Student: The target is the bleomycin resistance protein. Its sequence is: MIHAAEDPALVPELLVTDTAKSIEFWCGLCGFRINYQRAHEGFAYISRGTAHVMLDQRGVGRDWITAPLERPFGRGINLQVTVPNLEPIIVSLREAGYPLFMAPETKWYRVSDVEEAGVQQFLVADPDGYLVRFQAPIDRRPFTGDVHAT

The starting design is a 68-residue minibinder: MTEEERELKAVAERVRGASPDEVDEATIKLAARFRRWGYRRLYAGELPPEAIEAFQAVDAFSDKALNR

Computed backbone of the complex, before any changes:
Amino acid sequence: MIHAAEDPALVPELLVTDTAKSIEFWCGLCGFRINYQRAHEGFAYISRGTAHVMLDQRGVGRDWITAPLERPFGRGINLQVTVPNLEPIIVSLREAGYPLFMAPETKWYRVSDVEEAGVQQFLVADPDGYLVRFQAPIDRRPFTGDVHAT
Amino acid sequence: MTEEERELKAVAERVRGASPDEVDEATIKLAARFRRWGYRRLYAGELPPEAIEAFQAVDAFSDKALNR
Repeated sequence: MIHAAEDPALVPELLVTDTAKSIEFWCGLCGFRINYQRAHEGFAYISRGTAHVMLDQRGVGRDWITAPLERPFGRGINLQVTVPNLEPIIVSLREAGYPLFMAPETKWYRVSDVEEAGVQQFLVADPDGYLVRFQAPIDRRPFTGDVHAT
Repeated sequence: MTEEERELKAVAERVRGASPDEVDEATIKLAARFRRWGYRRLYAGELPPEAIEAFQAVDAFSDKALNR
């Protein structure tokens, strides 16, 4: 089977309670766009850059469910979405009164004997509890040795 | 036409073809509000035809703002 060059090989499909409400979060607040939809079936395919997600309303079509669903949905998974900068999304969520799951944090990890790479990230749960981890690269810095190690 | 649709058109006029650093912060916030408002309605088929172009202008602007 041959995929189109722009289609990712892995696209999570999230069962949601109200696809319109999910669209408000993913697209309205978090910068995704609708690639296509079948609203009468409760379905939307959305993307932000190379991050692709399918939203499917529970109880409208075939439900491929391994056990009864209870909120929060998606227990044990987080979806990392890399963005160039966290601040526009954080501002969007704050202005809407939408709470974060985990406040922004910075993590530095060693990538060589002399250098660390940094990222910023935060977690937010969508309306059904699916965790999204928005992550942005920041920069690299010299590894400063054991006095400053964290 | 509703008050929200009138406001949407006014925001669209302010942001059409602009980048985020060409408009004030209040306009950026208002465009973001209409992105939220509009996406839900677009999905549900609840945007009247006369509002769709205005929403597309706001959406294109907000996309730049969310990716800066």

Where does it sit?

Tutor: Its second and third helices lie against a patch of target helices, strands and loops that mixes charged and nonpolar residues. All structures and binding outcomes here are computed, with none measured in an assay.

Student: What does the binder mutation pair p.Arg40Gln/p.Asp63Glu do?

Tutor: That design is predicted to bind much more weakly than the start, our template. Binder Arg40 originally forms salt bridges with target Asp18 and Glu24, while Asp63 only grazes target Gly31. The mutant cannot be placed reliably. Losing the positive charge is a plausible cause, though neither mutation is isolated.

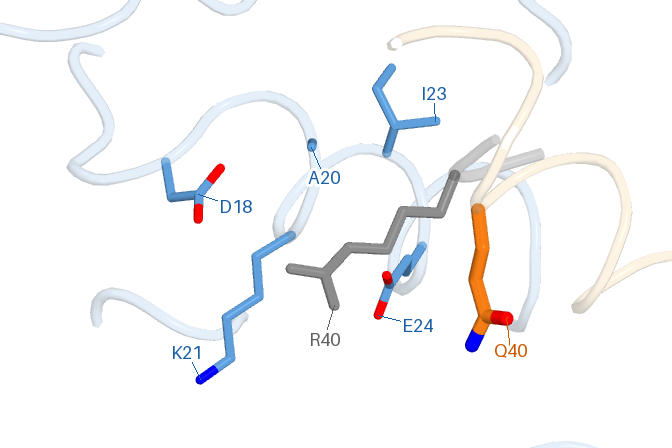
Binder p.Arg40Gln, old side chain gray and new orange, with target Asp18, Ala20 and Glu24 in blue. Dashes in these pictures mark polar contacts in a single prediction; the text counts only contacts that most of the models share.

Student: And p.Tyr43Trp?

Tutor: It is expected to bind far more weakly. Binder Tyr43, on helix 2, nestles among target Thr19, Ala20, Ile23, Gln37, Ala39 and Ala44, its backbone hydrogen-bonding to Gln37. Tryptophan adds contacts but loses that bond, and binder Arg40 loses its bridge to target Asp18. The larger ring may shift the helix.

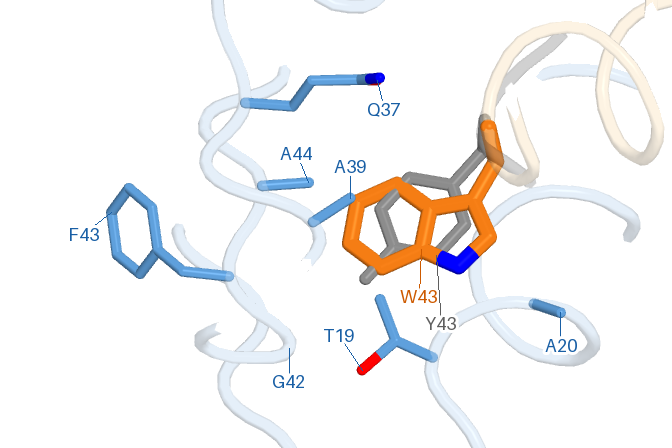
Binder p.Tyr43Trp with target Thr19, Gln37 and Ala39.

Student: What about p.Arg40Ile?

Tutor: The prediction is that it binds more weakly. Isoleucine still touches target Glu24 but cannot form arginine's salt bridges, suggesting that this acidic spot prefers a positive partner.

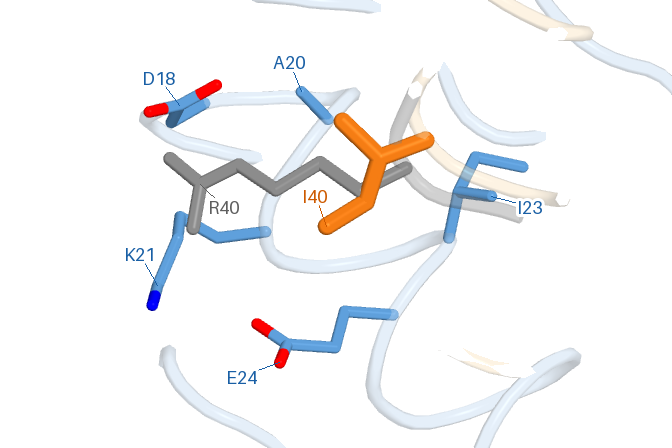
Binder p.Arg40Ile with target Asp18 and Glu24.

Student: How does p.Phe34Tyr/p.Ala44Leu fare?

Tutor: Predicted binding is about the same, so the template stays. Neither ring at binder position 34 engages the target steadily, while Leu44 reaches target Ala20, which alanine does not.

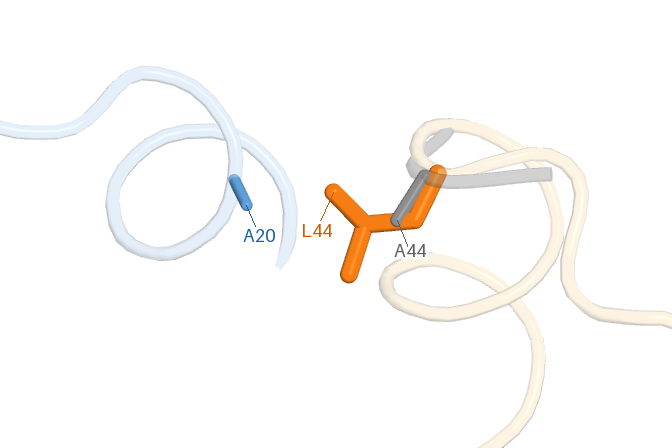
Binder p.Ala44Leu with target Ala20.

Student: The next round brings p.Leu66Phe, on helix 3.

Tutor: This is predicted to bind more tightly and becomes the template. Phenylalanine keeps leucine's contacts with target Gly31 and Pro88 and its backbone hydrogen bond to Arg48, adding target Leu29, Cys30, Ile89 and Ser92. The broad ring probably fills this largely nonpolar patch better.

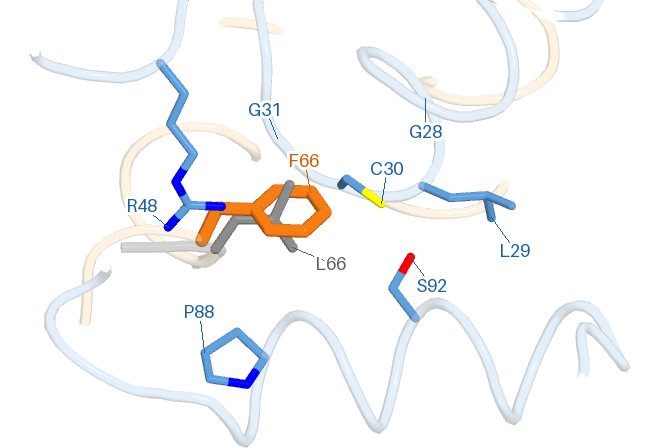
Binder p.Leu66Phe with target Leu29, Cys30, Pro88 and Ser92.

Student: And p.Ala44Leu alone on that template?

Tutor: It is modelled to bind about as tightly, and is not kept. Leucine again reaches target Ala20, so an added contact need not help.

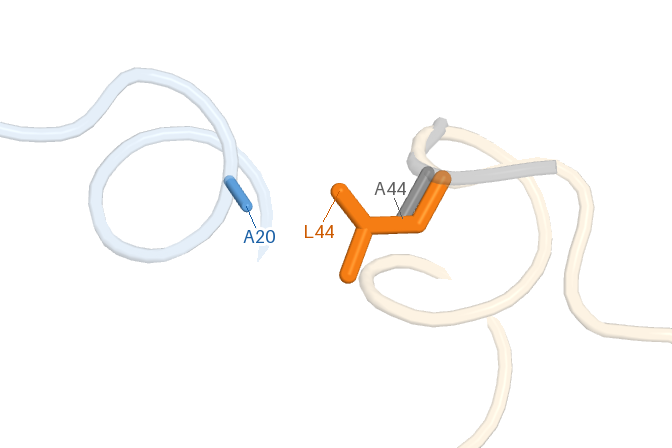
Binder p.Ala44Leu beside target Ala20.

Student: What happens with p.Phe55Ile/p.Val58Ile?

Tutor: The pair is predicted to bind much more weakly. Neither helix 3 position steadily contacts the target, before or after. Elsewhere, binder Asp59 gains a salt bridge to target Arg33, but binder Arg35 leaves target Gly28 and Gly31, and binder Asn67 loses its hydrogen bond to target Arg48. The binder's internal packing may be disturbed.

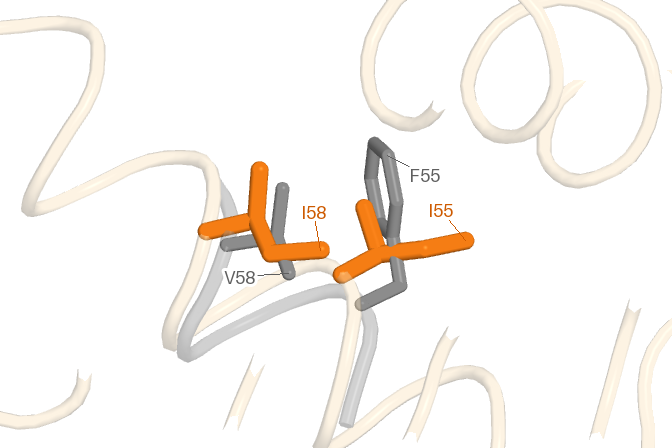
Binder p.Phe55Ile/p.Val58Ile, with no target residue near enough to draw.

Student: And p.Arg40Glu/p.Tyr43His?

Tutor: Computed to bind far more weakly. Glutamate trades arginine's salt bridges for a negative charge beside target Glu24, probably repelling it. Histidine hydrogen-bonds to target Gln37 but loses tyrosine's contacts with target Ala20 and Ala44. Both could contribute.

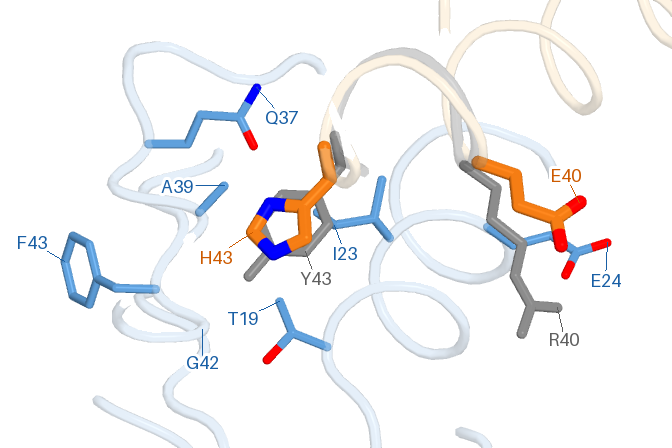
Binder p.Arg40Glu/p.Tyr43His with target Glu24 and Gln37.

Student: What does p.Arg36Gln do?

Tutor: The design is predicted to bind more weakly. On helix 2, glutamine keeps arginine's contacts with target Gly28 and Leu29 but misses Ala96, so length may matter. Binder Asn67 also loses its bond to target Arg48.

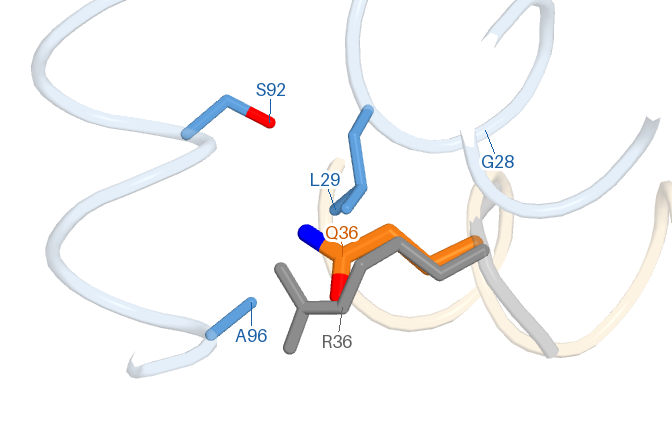
Binder p.Arg36Gln with target Gly28, Leu29 and Ala96.

Student: How about p.Arg40Leu/p.Tyr43Asn?

Tutor: It is expected to bind much more weakly, and no dependable arrangement emerges. Leucine cannot make arginine's salt bridges and asparagine lacks tyrosine's broad surface, so either might be responsible.

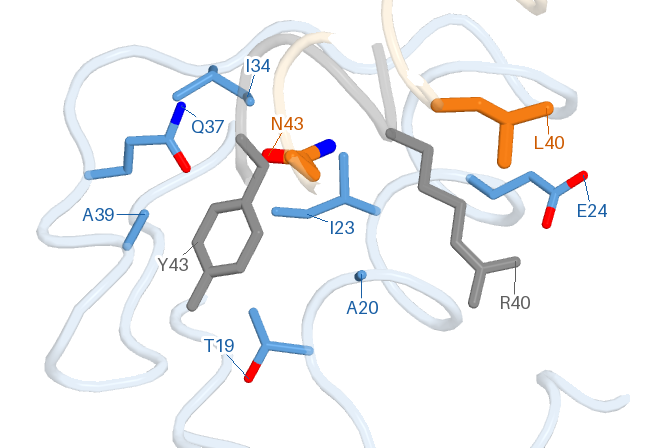
Binder p.Arg40Leu/p.Tyr43Asn with target Ala20, Glu24 and Gln37.

Student: And p.Arg35Leu/p.Tyr39Gly, both on helix 2?

Tutor: Again the design is predicted to bind far more weakly, with its placement uncertain. In the template, Arg35 hydrogen-bonds to the backbone of target Cys27 and Phe32, and Tyr39 rests against target residues including Ile23, Cys27 and Ile34. Leucine's side chain cannot donate those bonds, and glycine removes the ring and may loosen the helix.

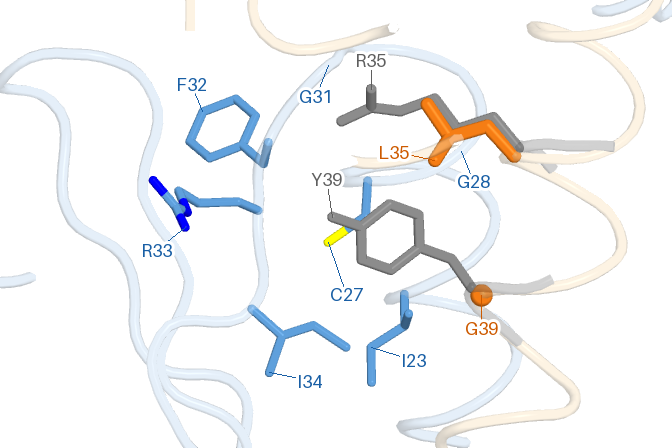
Binder p.Arg35Leu/p.Tyr39Gly with target Cys27, Phe32 and Ile34.

Student: What about p.Tyr43Leu?

Tutor: This mutant is modelled to bind much more weakly. It has no trustworthy docked position, so we can only infer that branched leucine fits poorly where tyrosine's flat ring lies.

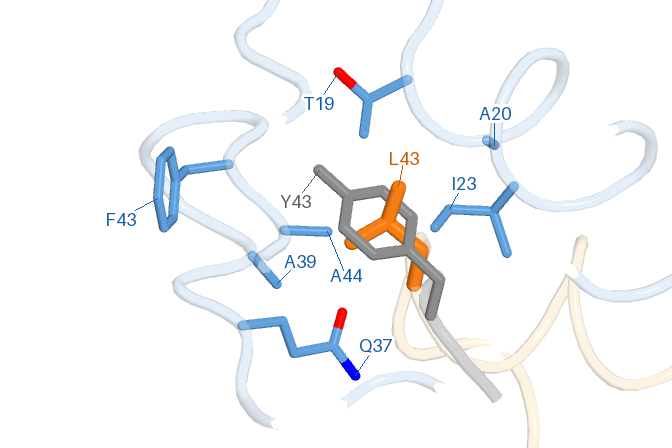
Binder p.Tyr43Leu with target Thr19, Ile23 and Gln37.

Student: The next round is p.Ala32Gly/p.Ala60Glu.

Tutor: It is predicted to bind more tightly, and both mutations join the template. Neither position, on helices 2 and 3 respectively, has lasting target contact before or after, so the contacts do not explain the gain.

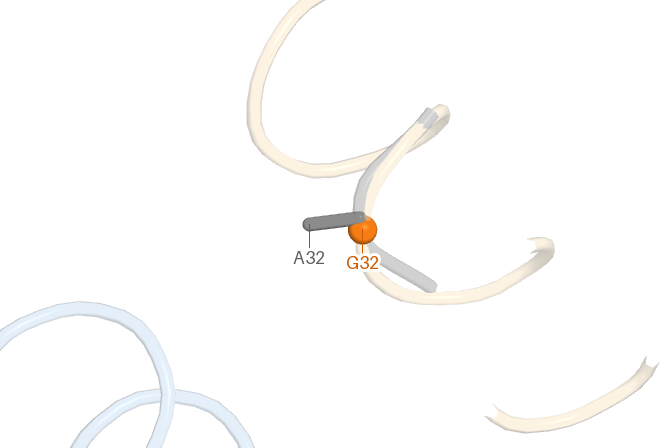
Binder p.Ala32Gly, with no target residue near enough to draw.

Student: And p.Tyr39Met/p.Leu42Met?

Tutor: The prediction has it binding far more weakly. Met39 keeps target Cys27 and Ile34 but loses Ile23 and Arg33, while binder position 42 only brushes target Gln37 either way. Binder Arg35 also slips from target Gly28 and Gly31. Losing the ring may matter, but the mutations are not separated.

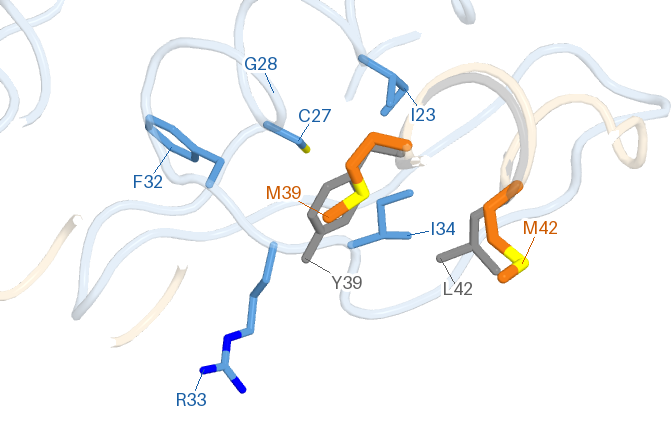
Binder p.Tyr39Met/p.Leu42Met with target Ile23, Cys27 and Ile34.

Student: What does p.Asp59Ile/p.Ala65Val do on helix 3?

Tutor: That design is expected to bind more tightly and becomes the template. Ile59 gives up aspartate's salt bridge with target Arg33, which binder Tyr39 also leaves, and Val65, like alanine, only skims target Pro88. Binder Arg36, however, gains a salt bridge with target Glu24. The benefit may be indirect, and neither mutation can take sole credit.

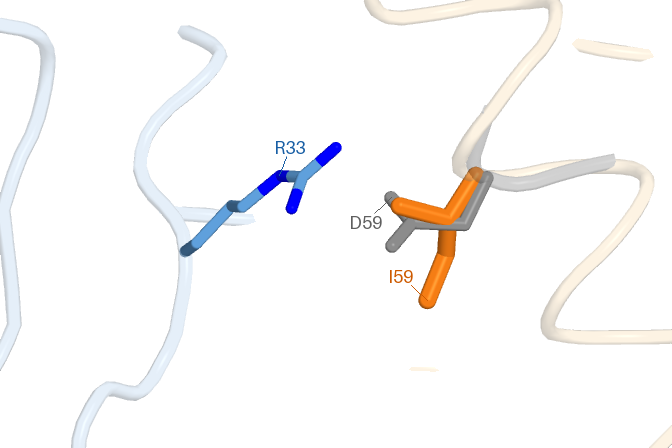
Binder p.Asp59Ile with target Arg33.

Student: How does p.Arg40Leu/p.Tyr43Phe fare?

Tutor: It is predicted to bind more weakly. Leu40 touches target Ala20 and Glu24 without the salt bridges. Phenylalanine occupies tyrosine's pocket but lacks the template's hydrogen bonds to target Gln37 and the backbone of target Phe43. Nonpolar contact apparently cannot replace these polar interactions.

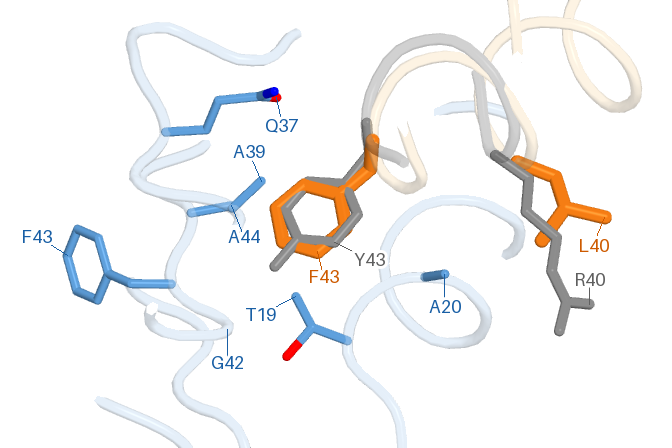
Binder p.Arg40Leu/p.Tyr43Phe with target Ala20, Gln37 and Phe43.

Student: And p.Arg68Thr?

Tutor: Predicted binding is essentially unchanged, and the template stays. At the binder's tail, either residue makes only glancing contact with target Asn85 and Pro88.

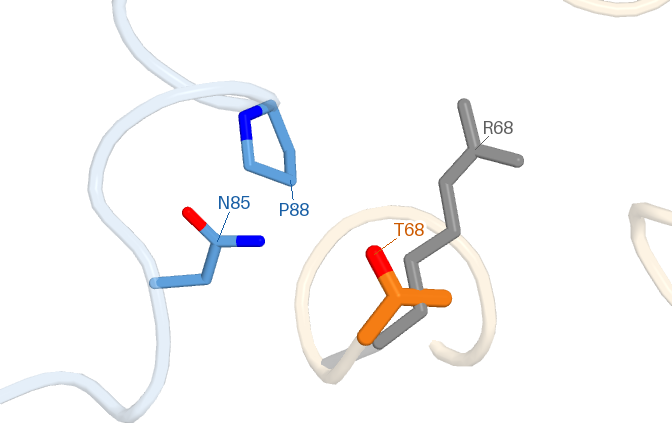
Binder p.Arg68Thr with target Asn85 and Pro88.

Student: What about p.Tyr39Ala/p.Tyr43Met?

Tutor: It is computed to bind more weakly. Ala39 loses target Ile34 and scarcely reaches Ile23 and Cys27. Met43 fills tyrosine's pocket without its hydrogen bonds, and binder Arg36 loses its bridge to target Glu24. Any of these losses could contribute.

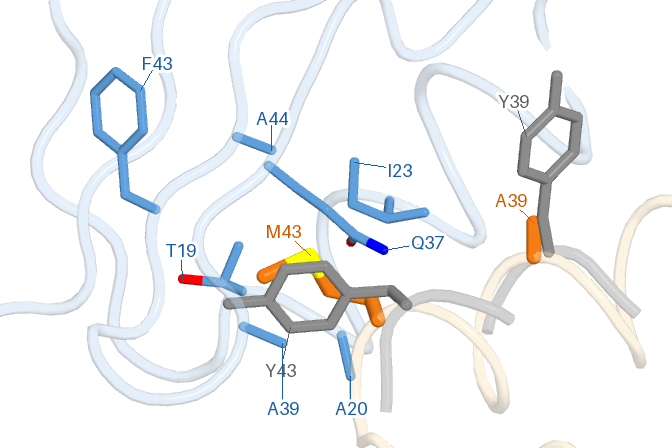
Binder p.Tyr39Ala/p.Tyr43Met with target Thr19, Ile23 and Gln37.

Student: Which design is best overall?

Tutor: The one carrying p.Ala32Gly/p.Asp59Ile/p.Ala60Glu/p.Ala65Val/p.Leu66Phe. It is predicted to bind much more tightly than the start, with a confidently modelled interface. Its sequence is: MTEEERELKAVAERVRGASPDEVDEATIKLAGRFRRWGYRRLYAGELPPEAIEAFQAVIEFSDKVFNR

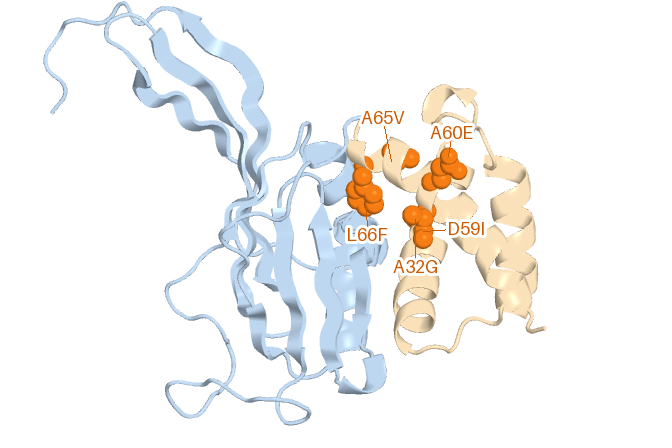
The final complex, target pale blue and binder pale orange, with side chains differing from the start as orange spheres.

Student: So what does this target want from a binder?

Tutor: On helix 2, the predictions favor positive Arg40 facing target Asp18 and Glu24, long Arg36 reaching target Glu24 and Ala96, and Tyr43 combining a snug ring with hydrogen bonds near target Gln37. They also support Arg35 for bonding to the target backbone and Tyr39 for covering target Ile23 and Ile34, though only through paired mutations. On helix 3, they favor aromatic Phe66 against target Leu29, Pro88 and Ile89. Binder Lys29 and Asp63 add salt bridges to target Glu95 and Arg33, respectively.

The predictions argue against neutral or negative residues at binder position 40, shortening Arg36, replacing either interface tyrosine, and changing Phe55 and Val58 together, even though that pair has no steady hold on the target.